Interviewer: The target is the tail terminator, with this sequence: MSTAVDILDHDDFRKLVEDNVLSAVAQYAPTYPVQLDNVPFEQPKSGYWVSLCIKTGDSQRRSIGSNLFIERTPGFVQIDVTIPKDKGHADVEKLAHKLADSLAYRKPSRGTVRGNFWKKSVGSAPVTGPYYRIMGRVFFWYEGFVKNIPAGV

The starting binder is: LRLYAIMSREQAYAMAEKLKERYKDDPDVQVYEDDHYIVIYDKNTGDIFFLFRFDGDIVGFFVAPDYNPNV

Structure prediction before any mutation:
């Protein structure tokens, strides 16, 4: 039960994203298994599942006073909805939008981080096998506080 | 820091002014403020004493261990 806000913990951002997206999956597609980055996942025999990953770019720091900085990290969350081929596409596209909307255009906080999800992109994606896939991307930056480690001498 | 209270913007500004007044004569304490944060911290270490984090109309007020916003 930690609600501490100290030094930027990048894991708080991952938790922020997962909590929001998994909650949306539970609400709108409770029977879809969710594949997470670097977590064992067996492709369901049903052929219906969601994949979630986070891609980050380079972090940048700005001073806000003596020995205290804000560090900001840009990137995007990718949310893929996969179904069997020849089952139509309107419901999959609608679902992808609803899942992306758990984050898109919001400024949520969790623990040591504050996020800004400033762009949504939804469209079809290639996939191997008898599947149809819609890819959602939600572009972000997140930030938190970091302390200066004085230059040694 | 631990979450001490959830408050409105008005409540946050009032508490922040109280805390700024408490530390106005302490040369080691700095205040940073923008649209999303009010931070009261030790300039020598970067340690945060009090943080107001604005999330729309809701403000999270966080307090360091051993600090009391009401004294």

Every structure here is a computed model, and every effect on binding is a prediction rather than a measurement.

Assess whether H36Q/R53H damages predicted binding. The binder's H36 packs against and hydrogen-bonds to target R114, and its R53 hydrogen-bonds to the backbone of target G111.

Designer: It does; predicted binding suffers, so the starting design stays. No reliable pose emerges. Histidine may be too short to reach where R53 does, but either replacement could be responsible.

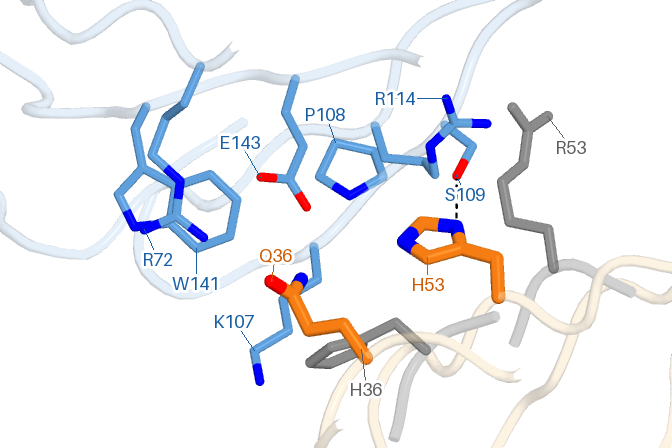
H36Q/R53H near target K107, R114 and E143, with old side chains gray, new ones orange and target residues blue. The close-ups each come from a single predicted structure, whose polar contacts are dashed; the discussion ignores those that don't recur across predictions.

Interviewer: Can you tell me whether Y41F/P69K damages the interface? Binder Y41 rests on target G65 and L68 and hydrogen-bonds to the S66 backbone. P69 has no lasting contact.

Designer: No, it likely benefits binding, and both replacements carry forward. F41 keeps the packing without the hydrogen bond, while K69 stays clear. Binder Q30 gains a bond to target S66, though binder L51 leaves target V5. The ring seems to matter more than the hydroxyl.

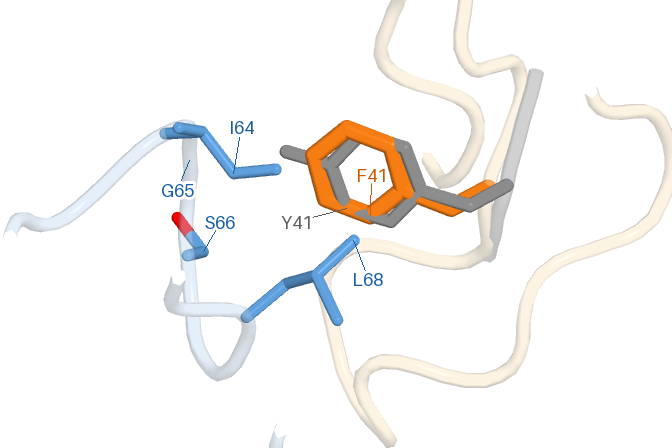
Y41F beside target G65, S66 and L68.

Interviewer: Could Q30I/V39Y cost the binder some grip? Its Q30 hydrogen-bonds to target S66, and its V39 packs against target F145.

Designer: Yes, the predicted grip loosens sharply, and the model cannot place the binder with confidence. Isoleucine cannot make glutamine's hydrogen bonds, and tyrosine may be too bulky for valine's space.

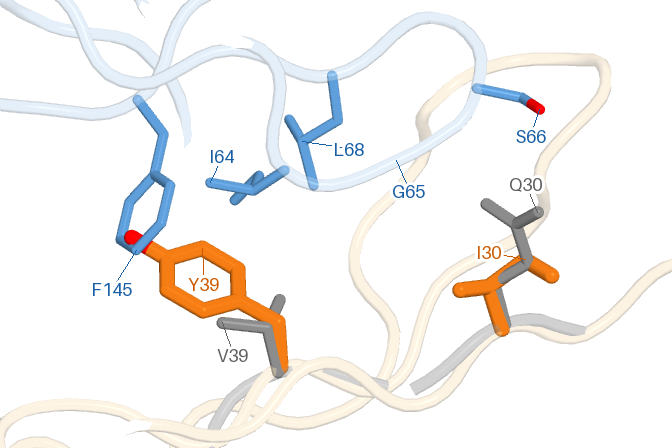
Q30I/V39Y laid onto the earlier design's pose, near target S66 and F145.

Interviewer: If R2E/Q30L were made, would binding suffer? Binder R2 has no steady contact, and Q30 has those bonds to target S66.

Designer: No, it is predicted to hold about steady, and the best design so far stays. E2 remains free, L30 packs on target G65, and binder K43 gains a backbone hydrogen bond with target S66. These contacts may offset the lost bonds.

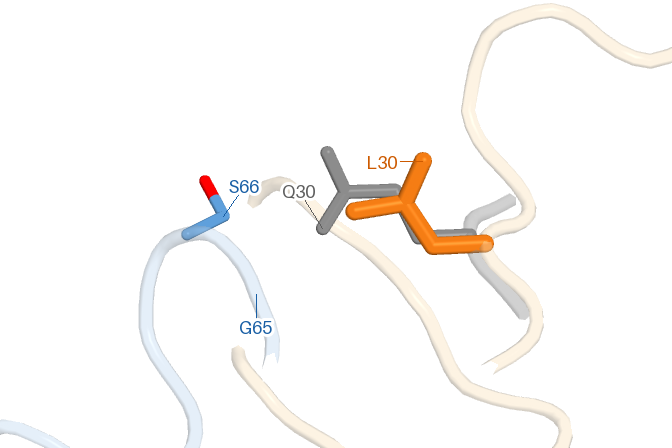
Q30L beside target G65 and S66.

Interviewer: Sort H36E/F41Y into stronger binder, weaker binder or no change. Binder H36 leans on target R114, and F41 on target G65 and L68.

Designer: Weaker, by prediction. E36 forms a salt bridge with target R114, and Y41 keeps the packing, but binder Q30 loses a bond to target S66 and binder Y37 its bond to R114. Restoring the hydroxyl may undo the earlier gain, although glutamate could share the blame.

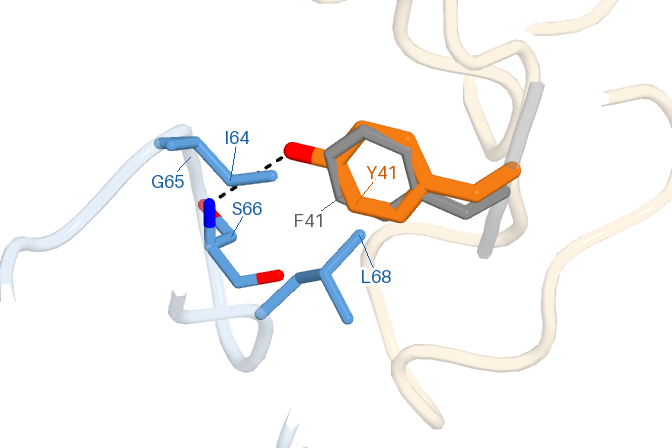
F41Y near target G65, S66 and L68.

Interviewer: Assess whether Q30S/L51W damages binding. Binder Q30 bonds to target S66, and L51 packs against target F145.

Designer: It does; predicted binding suffers badly, with no dependable pose. Serine may fall short of target S66, and tryptophan may crowd the strand's contact with F145.

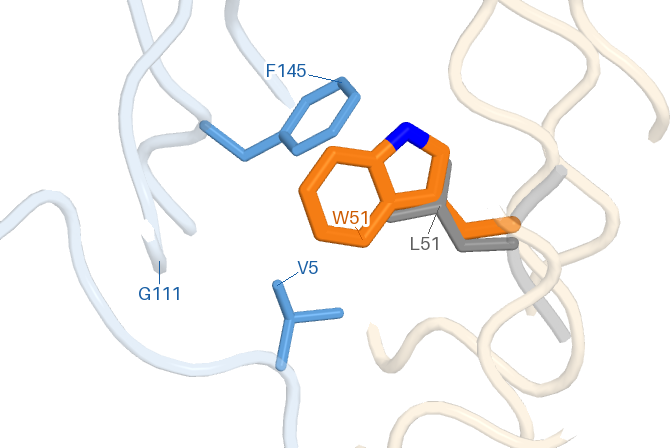
L51W near target V5, G111 and F145.

Interviewer: Would you be able to say whether L1F/L51M damages the interface? Binder L1 only grazes target A4, V5 and D6, while L51 sits against target F145.

Designer: Yes, binding likely suffers. F1 packs on target D6 and M51 still meets F145, so the contacts don't explain the decline.

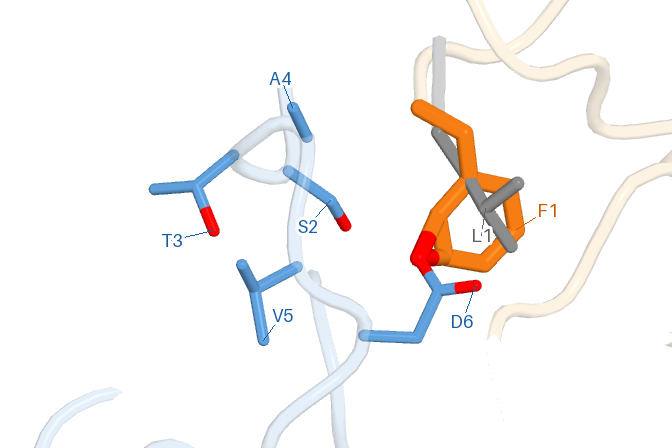
L1F beside target A4, V5 and D6.

Interviewer: Could L1M/H36D cost some grip? Binder L1 has that light touch on the target's N-terminal stretch, and H36 packs on target R114.

Designer: No, the predicted grip tightens, and both are kept. M1 packs on target D6. D36 forms salt bridges with target K107 and R114, despite the nearby negative charge of target E143. Binder F54 gains a backbone bond with R114, while Q30 and Y37 each lose a hydrogen bond. An acid plausibly suits this basic patch, but the E36 variant also bridged to R114 and fared worse, so that bridge guarantees nothing.

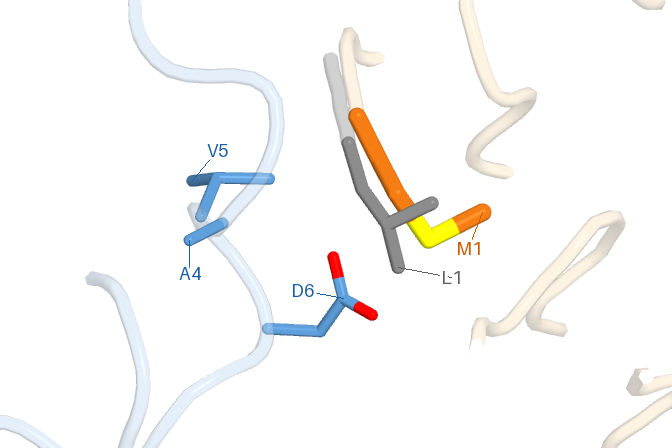
L1M beside target A4, V5 and D6.

Interviewer: If R53M/I58E were made, would binding suffer? Binder R53 packs on target S109 and bonds to the G111 backbone. I58 makes no steady contact.

Designer: No, predicted binding actually improves, making this the best design so far. M53 packs on target T112 and R114, while E58 stays free. Binder L51 now reaches target T112, binder F62 reaches target G111, and Q30 regains its bond to target S66. Removing a positive charge near R114 may let the surfaces settle together, though both replacements make the binder more negative.

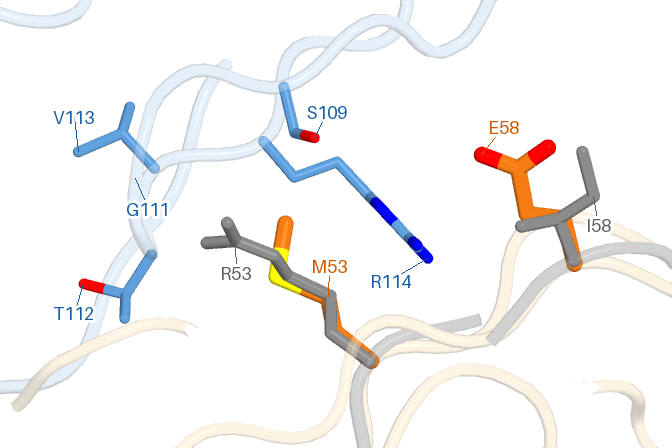
R53M/I58E, with target S109, G111, T112 and R114.

Interviewer: Sort D42S/D47R/L51P/D55Y: stronger, weaker or unchanged? Binder D47 forms a salt bridge with target K147, and L51 packs on target T112 and F145. D42 brushes target S66, and D55 target K107 and R114.

Designer: Much weaker in the prediction, with no trustworthy pose. Arginine would face a like charge at target K147, and proline disrupts a strand's backbone hydrogen bonding. Both are plausible causes, but neither is isolated.

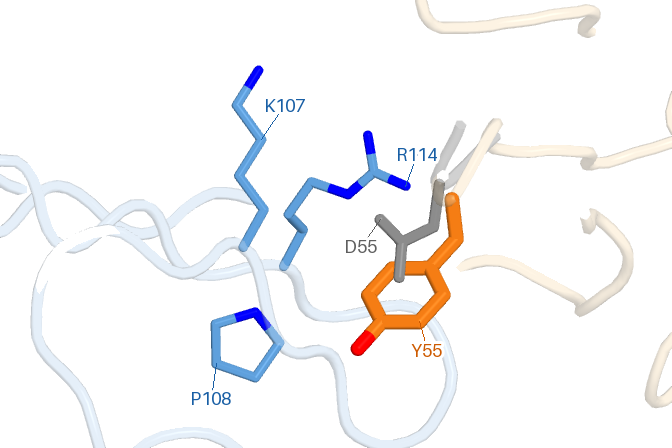
D55Y laid onto the earlier design's pose, near target K107 and R114.

Interviewer: Assess whether Q30L/Y37Q/I48L/L51E damages binding. Binder Q30 bonds to target S66. Y37 packs on target I70, E143 and F145 and hydrogen-bonds to E143. I48 touches target L68 and F145, and L51 target T112 and F145.

Designer: It does; predicted binding drops steeply, and the pose is uncertain. Q30L was tolerated earlier, so suspicion falls on the others, particularly the loss of Y37's ring and the new charge against greasy target F145.

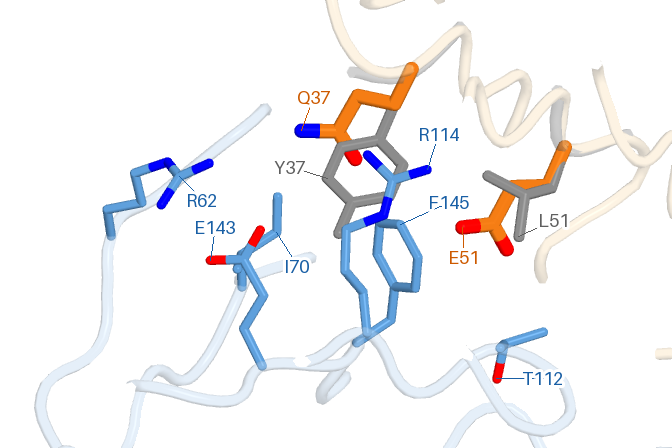
Y37Q/L51E laid onto the earlier design's pose, near target I70, T112, E143 and F145.

Interviewer: Can you tell me whether G46M/F54Y damages the interface? Binder G46 skims target S66, N67, L68 and K147, and F54 has a backbone bond with target R114.

Designer: Yes, binding likely suffers greatly. Y54 keeps its bond and M46 packs on those same residues, but binder Q30 loses its bonds to target S66, and binder K43 its backbone bond with target N67. A side chain in glycine's place may push the loops out of alignment.

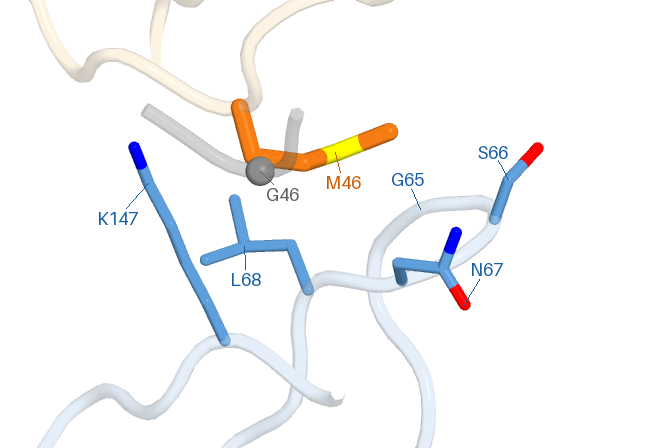
G46M beside target S66, N67, L68 and K147.

Interviewer: Could I6R/Q11E/G60L/Y67K cost some grip? None of these binder residues steadily contacts the target.

Designer: No, the predicted grip tightens, and all four carry forward. L60 just brushes target S109 and the others make no lasting contact, which leaves the gain unexplained.

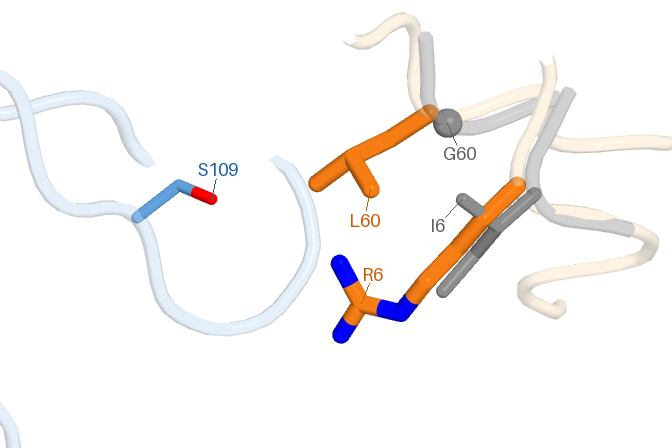
I6R/G60L, with target S109.

Interviewer: If V39N/F54E were made, would binding suffer? Binder V39 packs on target F145, and F54's backbone bonds with target R114.

Designer: Yes, predicted binding suffers heavily, and no convincing pose remains. Asparagine puts a polar group against target F145. With V39Y, this suggests the position prefers something small and nonpolar, though neither replacement came alone, and losing F54's ring could also matter.

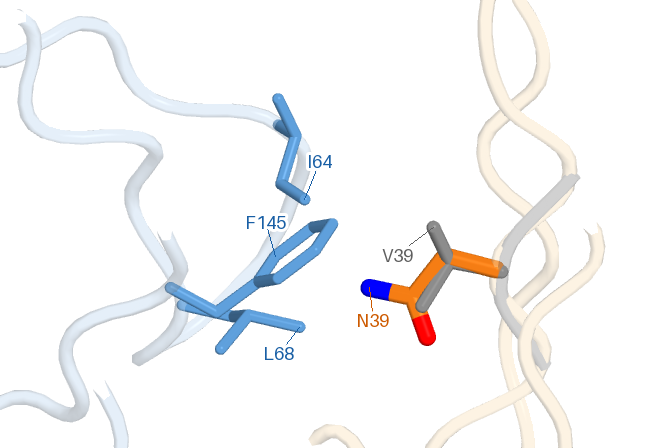
V39N laid onto the earlier design's pose, near target I64, L68 and F145.

Interviewer: Where does Q30M/D34T belong: stronger, weaker or unchanged? Binder Q30 bonds to target S66, and D34 forms a salt bridge with target R62.

Designer: Weaker, as modelled. M30 packs on target G65, while T34 has no steady partner. Since L30 made the same trade without evident harm, the lost salt bridge is the likelier cause.

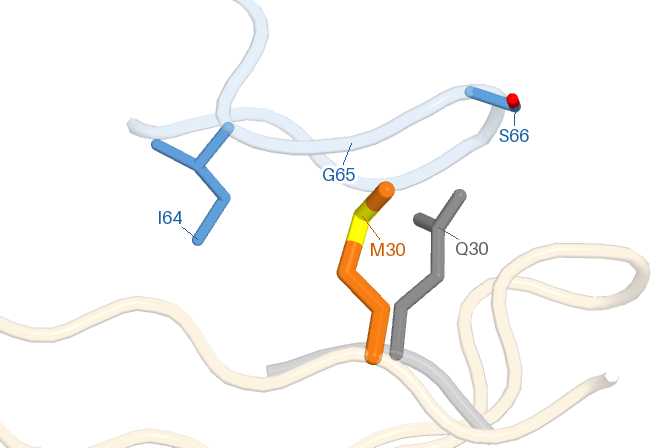
Q30M near target I64, G65 and S66.

Interviewer: Assess whether T45V/G46S damages binding. Binder T45 lightly touches target N67 and K147, and G46 skims those plus target S66 and L68.

Designer: It does; predicted binding suffers. V45 makes a backbone bond with target K147, and S46 bonds to target S66 and N67 and packs against that loop. Yet, as with M46, binder Q30 loses its bonds to S66 and binder K43 its bond with N67. Even a small side chain here seems to displace existing contacts.

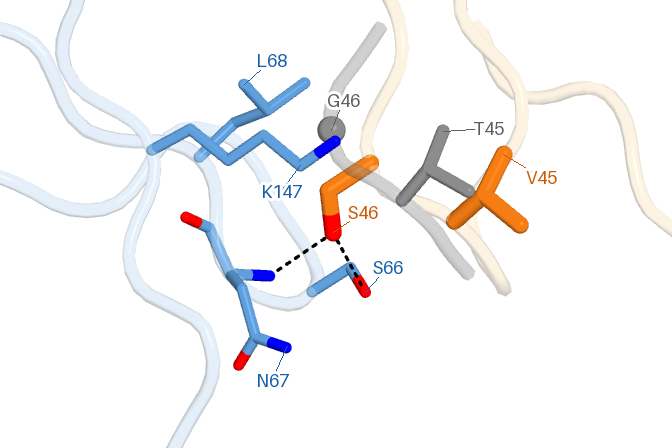
T45V/G46S beside target S66, N67, L68 and K147.

Interviewer: Which design comes out best overall?

Designer: The one completed by I6R/Q11E/G60L/Y67K, which also carries Y41F/P69K, L1M/H36D and R53M/I58E. It is predicted to bind far better than the start, with a confidently modelled interface. Its sequence is: MRLYARMSREEAYAMAEKLKERYKDDPDVQVYEDDDYIVIFDKNTGDIFFLFMFDGDEVLFFVAPDKNKNV

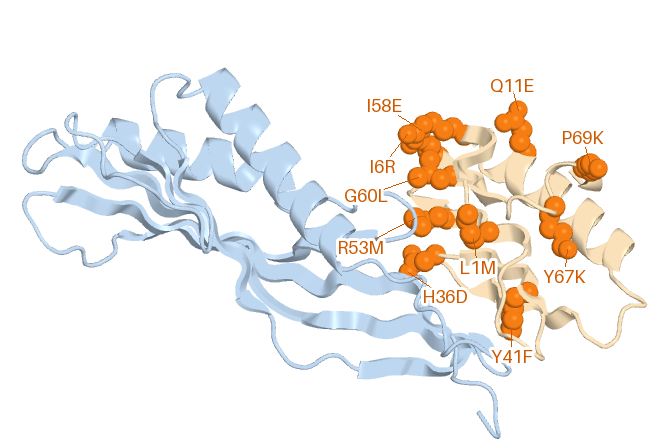
The final complex, with the target pale blue, the binder pale orange and side chains that differ from the start as orange spheres.

Interviewer: What does this target want from a binder?

Designer: The replacements came in groups, so individual preferences are inferences. The predictions favor a hydrophobic center around target F145, made of binder Y37, a small V39, I48 and L51, with Y37 also hydrogen-bonding to target E143. Alongside it, they favor F41 against target G65 and L68, and an uncharged M53 against target T112 and R114.

Around that center, they favor acids facing the target's basic residues: binder D34 with R62, D36 with R114 and D47 with K147. At the target's S66 and N67 loop, they favor backbone bonds from binder K43 and N44, with glycine kept at binder position 46. Binder Q30 bonds to this loop too, although leucine appears tolerable there.

They disfavor bulky or polar replacements at binder positions 39 and 51, proline in a contacting strand, removing or reversing the salt-bridging acids, and adding contacts that displace existing hydrogen bonds.